Engineer: One residue stands out at this site: a glutamate near the C-terminal end of the target, a lone acid beside mostly small and greasy neighbours. The target is a DUF11 domain-containing protein from unclassified Caulobacter, possibly just one domain of it, and the binder is a nanobody. Both are numbered sequentially along the chains shown.
Target sequence: MGLVIGAPFGWLAKPPPKIIKPTTVRAAVGLPVEVSRGFPQGEEIIFTVRVRNKTPRVFASVEASCAFVDVTGAVLGSGSQSWSAVGLDQTVVGTIRAPALLGTTKAECQARGE
Starting binder sequence: QVQLQESGGGLVQAGGSLRLSCAASGSLSSNHAMGWYRQAPGKQRELVAAIRSPSRIIYANSVKGRFTISRDNAANTVYLQMNSLKPEDTAVYYCNVVQRVGPNSFDIYWGQGTQVTVSS

Modelled complex:
């Protein structure tokens, strides 16, 4: 994952539109993601996820996917959050909720854009 | 590489039941969980249930007492028994595997989804 294919268009007199129509063959691009510590709330643990598009591309969609893990590193499940139409230098923020009952202590997250 | 195939979706009246199945092919690591997620139109995909082992099961609050997740380890198949279905359970249901593949990395695999429609 993560192979970026594109031609530069920056020599034009005007910059290209911020929104580029996606094609069916565009490869997903890995994006940095920040995830909070878990905050207990009732029977859930809340994680905030934050993804900034530092690339020159506009993404039709961005998805953050997280594994819920306990203190021993055992994987208990996952959660995800997605956003549409994420433009240049845009930051998107969301939440991922885990049931507290099985000892989730953190979320380990990855993000990708398409 | 893991591939997932869901089955068992369909149309059912409110109060009815359905049983979803998902067979995993390929190699699963020893540190993984399988689960079910759903996505209704215009909404984010949400966790329904996940299973690591018979004693390590997660349910979303909205389905507790109505849905039961189980697993046949010999067949690498996870099941979701859905009872007392409500119209708000209408969604595409996805099978999922999450597994650790390194100290700081994990893989997530998704099935193609199976439609569940609950009529009132």
């Amino acid at each position: 994952m993560g192979l970026v294919i594109g031609a530069p268009f920056g020599w034009l007199a005007k910059p290209p539109p911020k929104i580029i129509k996606p094609t069916t063959v565009r490869a997903a691009v890995g994006l940095p993601v920040e995830v909070s510590r878990g905050f207990p709330q009732g029977e859930e643990i809340i994680f905030t996820v934050r993804v900034r598009n530092k690339t020159p591309r506009v993404f039709a969609s961005v998805e953050a996917s997280c594994a819920f893990v306990d203190v021993t590193g055992a994987v208990l499940g996952s959660g995800s959050q997605s956003w549409s139409a994420v433009g240049l230098d845009q930051t998107v923020v969301g939440t991922i909720r885990a049931p507290a009952l099985l000892g989730t202590t953190k979320a380990e997250c990855q993000a990708r854009g398409e | 590489q893991v591939q997932l195939q869901e089955s068992g979706g369909g149309l059912v009246q409110a109060g009815g039941s359905l049983r979803l199945s998902c067979a995993a092919s390929g190699s699963l690591s020893s540190n993984h969980a399988m689960g079910w997620y759903r996505q209704a139109p215009g909404k984010q995909r949400e966790l329904v249930a996940a299973i690591r082992s018979p004693s390590r099961i997660i349910y979303a609050n909205s389905v507790k007492g109505r849905f039961t997740i189980s697993r046949d380890n010999a067949a690498n198949t996870v099941y979701l028994q859905m009872n007392s279905l409500k119209p708000e359970d209408t969604a595409v249901y996805y099978c999922n595997v999450v597994q650790r593949v390194g100290p700081n990395s994990f893989d997530i695999y998704w099935g193609q989804g199976t439609q569940v429609t609950v009529s009132s």
What meets that glutamate at the outset?

Analyst: It is the target's E108, and the binder's R100, in CDR3, forms a salt bridge with it. Nearby, the binder's F106 lies over the target's C66, A67, C109 and Q110 as well as E108. CDR1 and CDR2 cover a second area, around the target's G73 to L76, P99 and L102. The structures are models, and every verdict on binding comes from a score computed on the modelled interface, not from an experiment.

Engineer: The first candidate carries P54G+S105T, one mutation in CDR2 and one in CDR3. How does it compare with the starting design?

Analyst: Predicted binding is weaker, so the parent sequence stays as it is. Neither residue has a steady contact with the target, before or after. The differences appear nearby: the binder's R56 loses its salt bridge with the target's D70, and R52 moves from A74 to L76. Losing a charge pair may explain the drop, but the two mutations can't be separated.

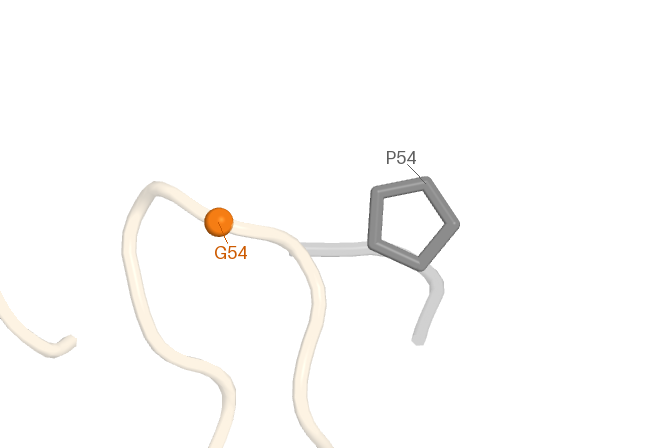
P54G in close-up, with the old side chain gray and the new one orange; target residues would be blue, but none is close enough to be drawn. Only one of the repeated predictions is pictured each time, with dashes for its possible hydrogen bonds; the discussion ignores those that don't recur across predictions.

Engineer: Next is N104->G, in CDR3. It swaps a polar side chain for none at all.

Analyst: This candidate is superior by the score, and G104 joins the parent sequence. N104 has no steady contact with the target, whereas G104 makes a hydrogen bond to E108 through its own backbone. Perhaps the smaller residue lets the loop come closer. R100 also gains contact with the target's V69 and G73, though it now sits near K106, another positive charge. The binder's I108 lets go of S65.

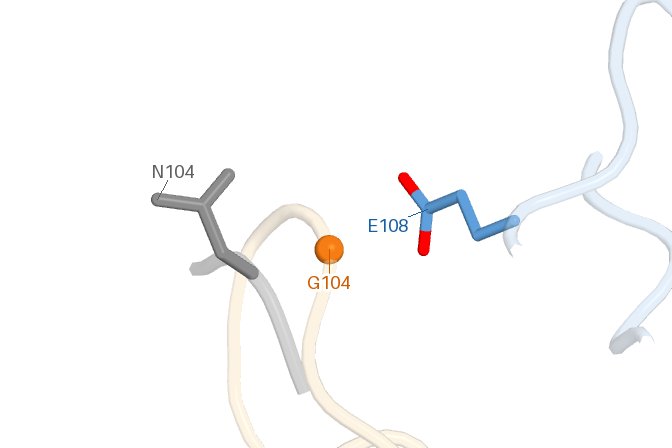
N104G in close-up beside the target's E108.

Engineer: V98->I is also in CDR3, and adds a single carbon to a greasy side chain.

Analyst: The mutation is predicted to be tolerated, with predicted affinity essentially unchanged, so V98 remains. V98 rests against the target's V75, G77 and S78; I98 keeps all three and adds A67. Elsewhere, the binder's R45 pairs with the target's E63 and R100 reaches V75. The contacts don't show why these additions bring no gain.

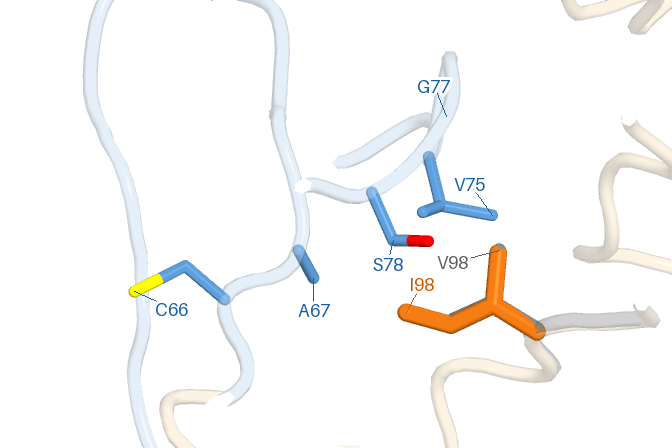
V98I in close-up, with the target's C66, A67, V75, G77 and S78.

Engineer: The same position takes an aromatic in V98->Y+P103->H, both in CDR3.

Analyst: Predicted affinity decreases sharply, and the parent sequence is kept. V98 has the contacts just described, while P103 only grazes E108. With both mutations, the modelling gives no trustworthy placement, so there are no new contacts to read. Tyrosine is much larger than valine and may not fit, but the histidine could share the blame.

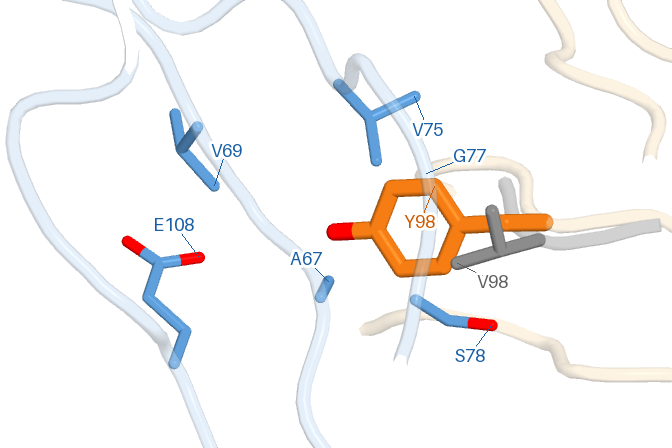
V98Y in close-up, with the target's A67, V69, V75, G77, S78 and E108.

Engineer: In CDR1, A33->W replaces one of the smallest side chains with the largest.

Analyst: It is predicted to be very damaging, and A33 stays. A33 touches the target's V75 and L76. The tryptophan version has no dependable modelled position, so what replaces those contacts is unknown. Sheer size is the likeliest problem.

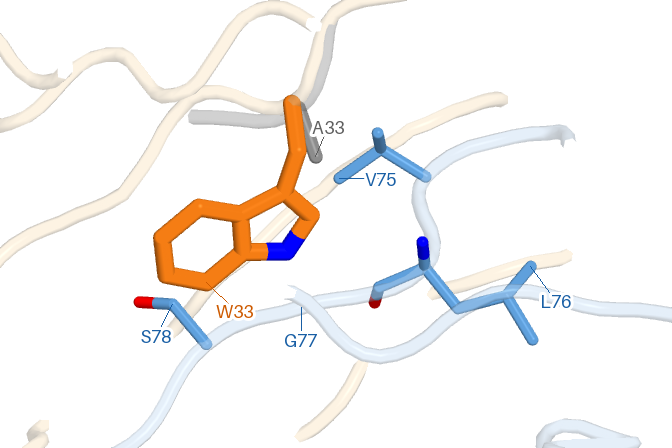
A33W in close-up, with the target's V75, L76, G77 and S78.

Engineer: I58->G, in CDR2, removes a greasy side chain altogether.

Analyst: The modelled interaction gets stronger, and G58 enters the parent sequence. That may surprise, because I58 rests on the target's L76 and P99, while G58 only brushes P99 and L102. But the binder's A50 now reaches L102, and R52 reaches L76. A plausible reading is that the smaller residue makes room for these neighbours. There is a cost: R100 loses V69 and G73, though it also moves away from K106.

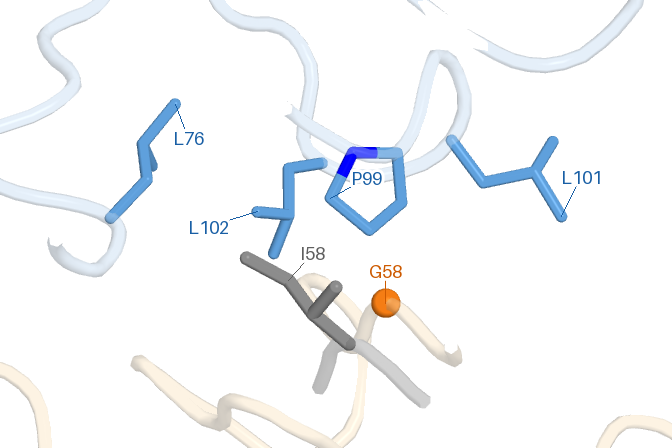
I58G in close-up, with the target's L76, P99, L101 and L102.

Engineer: N96->Y, in CDR3, trades a compact polar side chain for a bulky aromatic one.

Analyst: Predicted binding is far weaker, so N96 stays. N96 forms a hydrogen bond with the target's S78. For Y96 the model can't be relied on to show where the side chain goes. Tyrosine can still hydrogen-bond, so its bulk is the more likely obstacle.

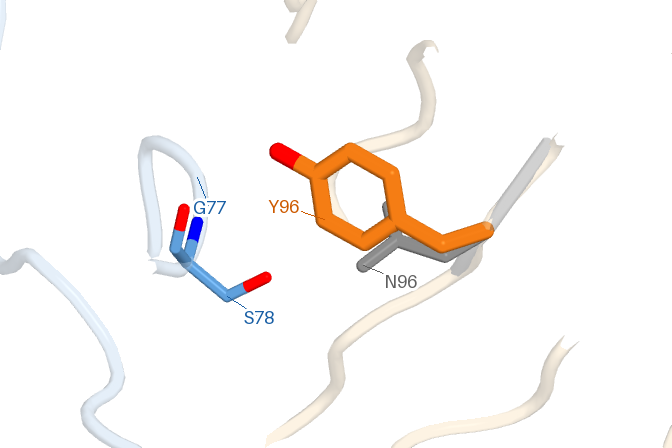
N96Y in close-up, with the target's G77 and S78.

Engineer: What about R52->V in CDR2, which removes a positive charge and much of the side chain's length?

Analyst: By the score it is inferior, and R52 is retained. R52 lies against the target's A74 and L76 and hydrogen-bonds to the backbone of V75. V52 keeps only L76; valine's side chain cannot hydrogen-bond, which probably matters here. Three new contacts don't make up for it: the binder's Q44 with Q81, R56 with the backbone of L102, and R100 with V75.

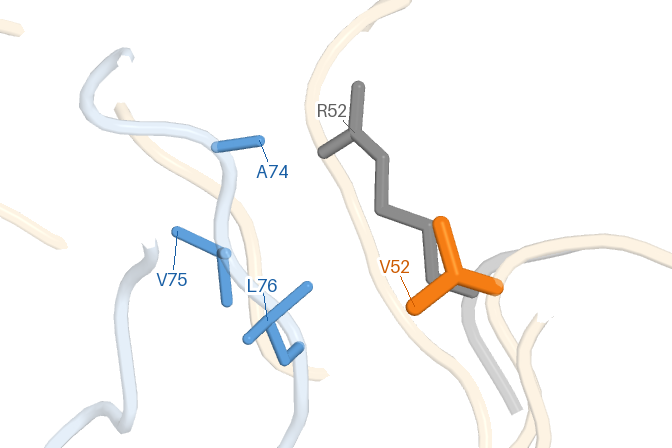
R52V in close-up, with the target's A74, V75 and L76.

Engineer: Back at position 98, V98->S makes the side chain small and polar.

Analyst: The mutation is predicted to be badly damaging, and the valine stays. V98 still covers the target's V75, G77 and S78, but S98 has no reliably modelled contacts to set against that. Serine likely offers too little greasy surface for a neighbour such as V75.

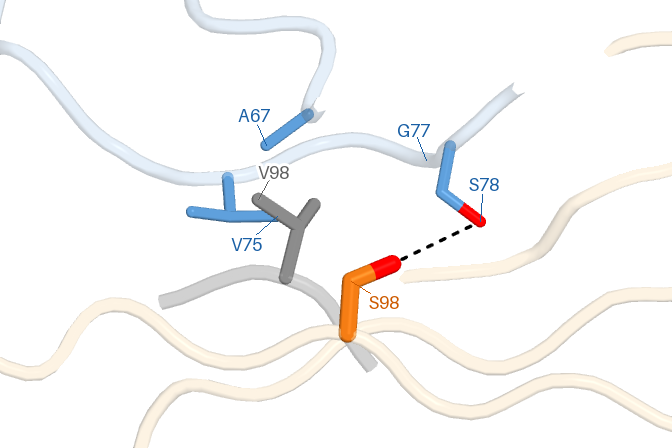
V98S in close-up, with the target's A67, V75, G77 and S78.

Engineer: F106->L, in CDR3, stays greasy but gives up the aromatic ring.

Analyst: Predicted affinity falls a long way, so F106 is kept. The phenylalanine spreads over the target's S65, C66, A67, E108, C109 and Q110, whereas the leucine holds only A67 and E108. The smaller side chain probably covers too little. The binder's I108 picks up S65 and Q44 bonds to Q81, but A50 loses L102.

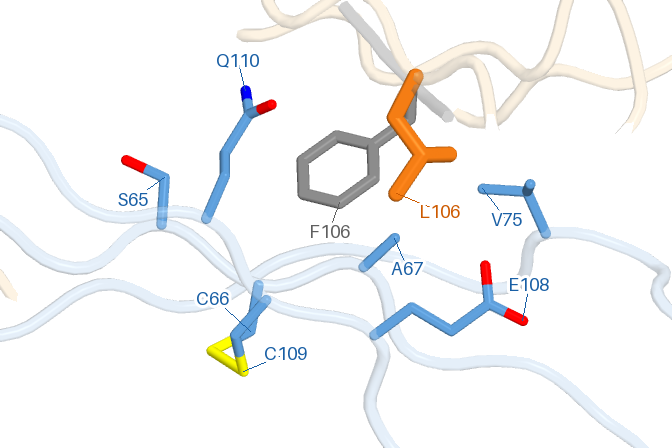
F106L in close-up, with the target's S65, C66, A67, V75, E108, C109 and Q110.

Engineer: N31->M, in CDR1, exchanges a polar side chain for a longer greasy one.

Analyst: The modelled interaction becomes much weaker, and N31 remains. Its side chain hydrogen-bonds to the backbone of the target's G73 and V75; M31 finds no steady partner. Methionine is a poor substitute for asparagine's hydrogen bonding, which fits the result. R52 also loses A74, while Q44 gains a bond to Q81.

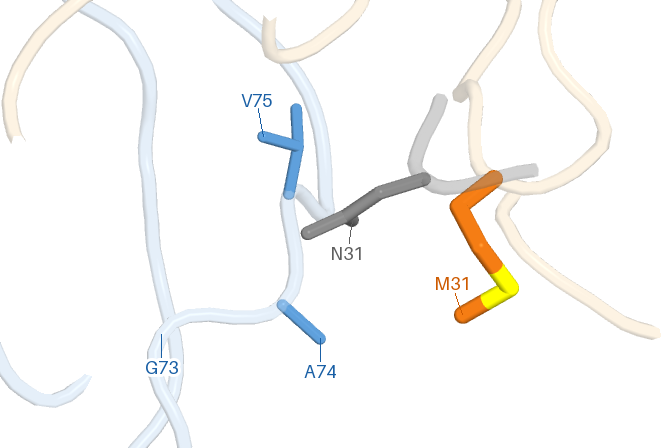
N31M in close-up, with the target's G73, A74 and V75.

Engineer: F106->E puts a negative charge where the phenylalanine sits.

Analyst: This one is far inferior by the score, so the parent sequence doesn't change. Of the six residues F106 covers, E106 keeps A67 and E108, and it places its negative charge close to E108's own. That repulsion, along with the lost greasy contact, likely hurts. A hydrogen bond from E106's backbone to Q110, and one between Q44 and Q81, don't rescue it.

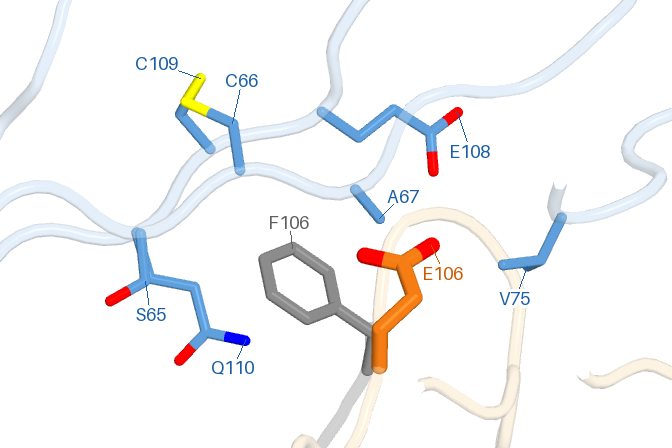
F106E in close-up, with the target's S65, C66, A67, V75, E108, C109 and Q110.

Engineer: A33->V is a gentler enlargement at that CDR1 position.

Analyst: Even so, predicted binding is much weaker, and A33 stays. V33 keeps the target's V75 and L76 and adds G77, so its own contacts don't explain the result. The losses are next door: A50 leaves L102, and V98 leaves G77. Crowding may be the cause.

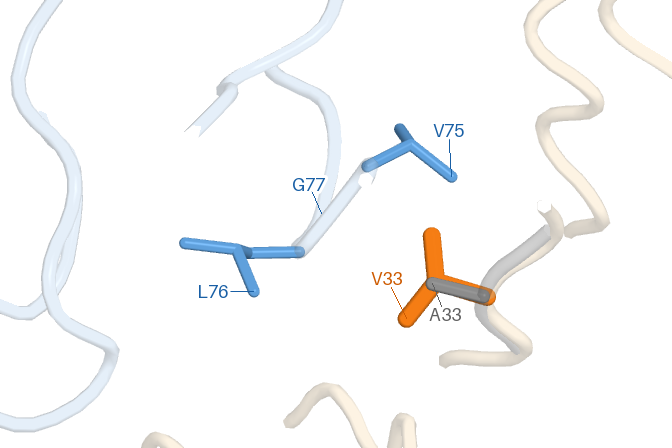
A33V in close-up, with the target's V75, L76 and G77.

Engineer: N31->I tries a branched greasy side chain in CDR1.

Analyst: Predicted affinity drops heavily, and N31 is retained. Its hydrogen bonds to the backbone of G73 and V75 are the likely loss, since isoleucine's side chain can form none. The model of I31 is too uncertain to show what it touches instead.

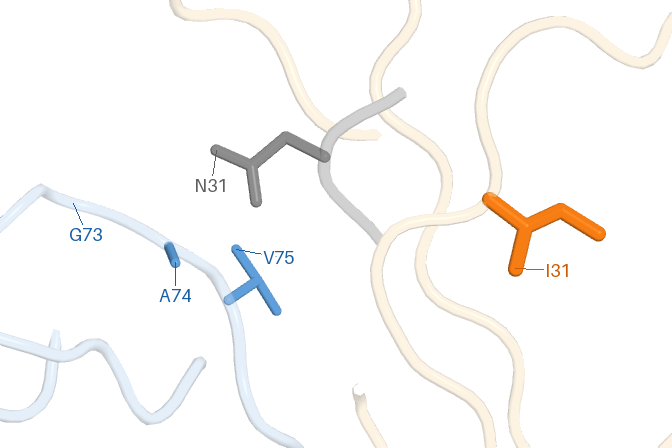
N31I in close-up, with the target's G73, A74 and V75.

Engineer: H32->Y+G58->I pairs a CDR1 mutation with a return to isoleucine in CDR2.

Analyst: The pair is predicted to be damaging, and neither mutation is kept. Residue 32 only skims the target's V75 either way. I58 gains firmer contact with P99 and L102, but the binder settles differently on the target and A50 loses L102. R100 picks up V69 and V75, and again sits near K106. I58 may be crowding A50, though H32Y could contribute.

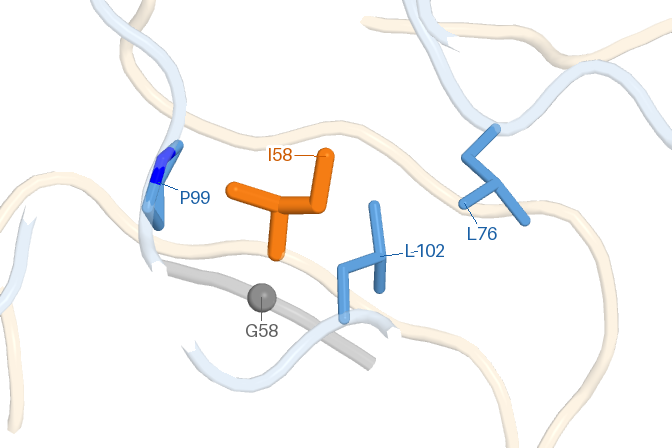
G58I in close-up, with the target's L76, P99 and L102.

Engineer: S29->P+V98->I joins a CDR1 mutation to the isoleucine seen earlier in CDR3.

Analyst: The combination is predicted to be advantageous, and both mutations join the parent sequence. Residue 29 has no steady target contact before or after. I98 keeps V75, G77 and S78 and adds A67, while R100 gains V69, G73 and V75; F106 gives up E108. The extra greasy contact may help, but V98->I alone was neutral in an earlier parent sequence, so the credit can't be assigned.

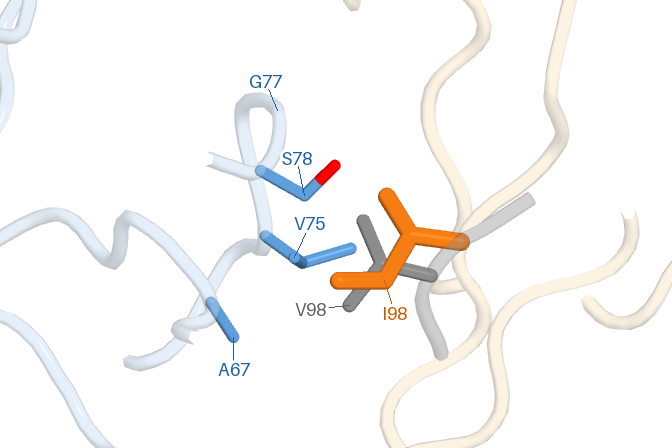
V98I in close-up, with the target's A67, V75, G77 and S78.

Engineer: Which sequence ends up best?

Analyst: It is this last one, carrying N104G, I58G, S29P and V98I. Its predicted binding is far stronger than the starting design's, and its interface is modelled with confidence.
Final binder sequence: QVQLQESGGGLVQAGGSLRLSCAASGSLPSNHAMGWYRQAPGKQRELVAAIRSPSRIGYANSVKGRFTISRDNAANTVYLQMNSLKPEDTAVYYCNVIQRVGPGSFDIYWGQGTQVTVSS

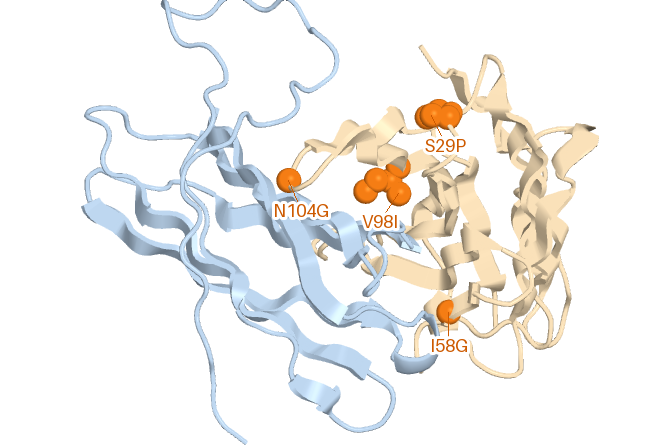
The whole final complex, with the target pale blue, the binder pale orange and the side chains that differ from the start shown as orange spheres.

Engineer: So what does this target want from a binder?

Analyst: The predictions favor a broad aromatic at 106, over the target's S65 to A67 and C109 to Q110; leucine and glutamate both fare far worse there. They also favor R100, in place throughout, as the partner for E108, so added negative charge nearby is best avoided.

At 31, the predictions favor asparagine, which hydrogen-bonds to the backbone of G73 and V75; both greasy replacements do badly. R52 does a similar job at V75 while covering A74 and L76. N96 suits S78, and tyrosine there does not.

Size matters in the middle. Position 33 favors alanine, since both valine and tryptophan score far worse. Position 98 favors a mid-sized greasy side chain, valine or isoleucine, over serine; tyrosine also fails, but only alongside P103H. Glycine does well at 58, where isoleucine's return is unfavorable, though H32Y comes with it. Glycine at 104 lets the backbone bond to E108.

Finally, residues that never touch the target still deserve care: P54G+S105T is unfavorable and S29P belongs to a favorable pair, but neither result isolates a single mutation.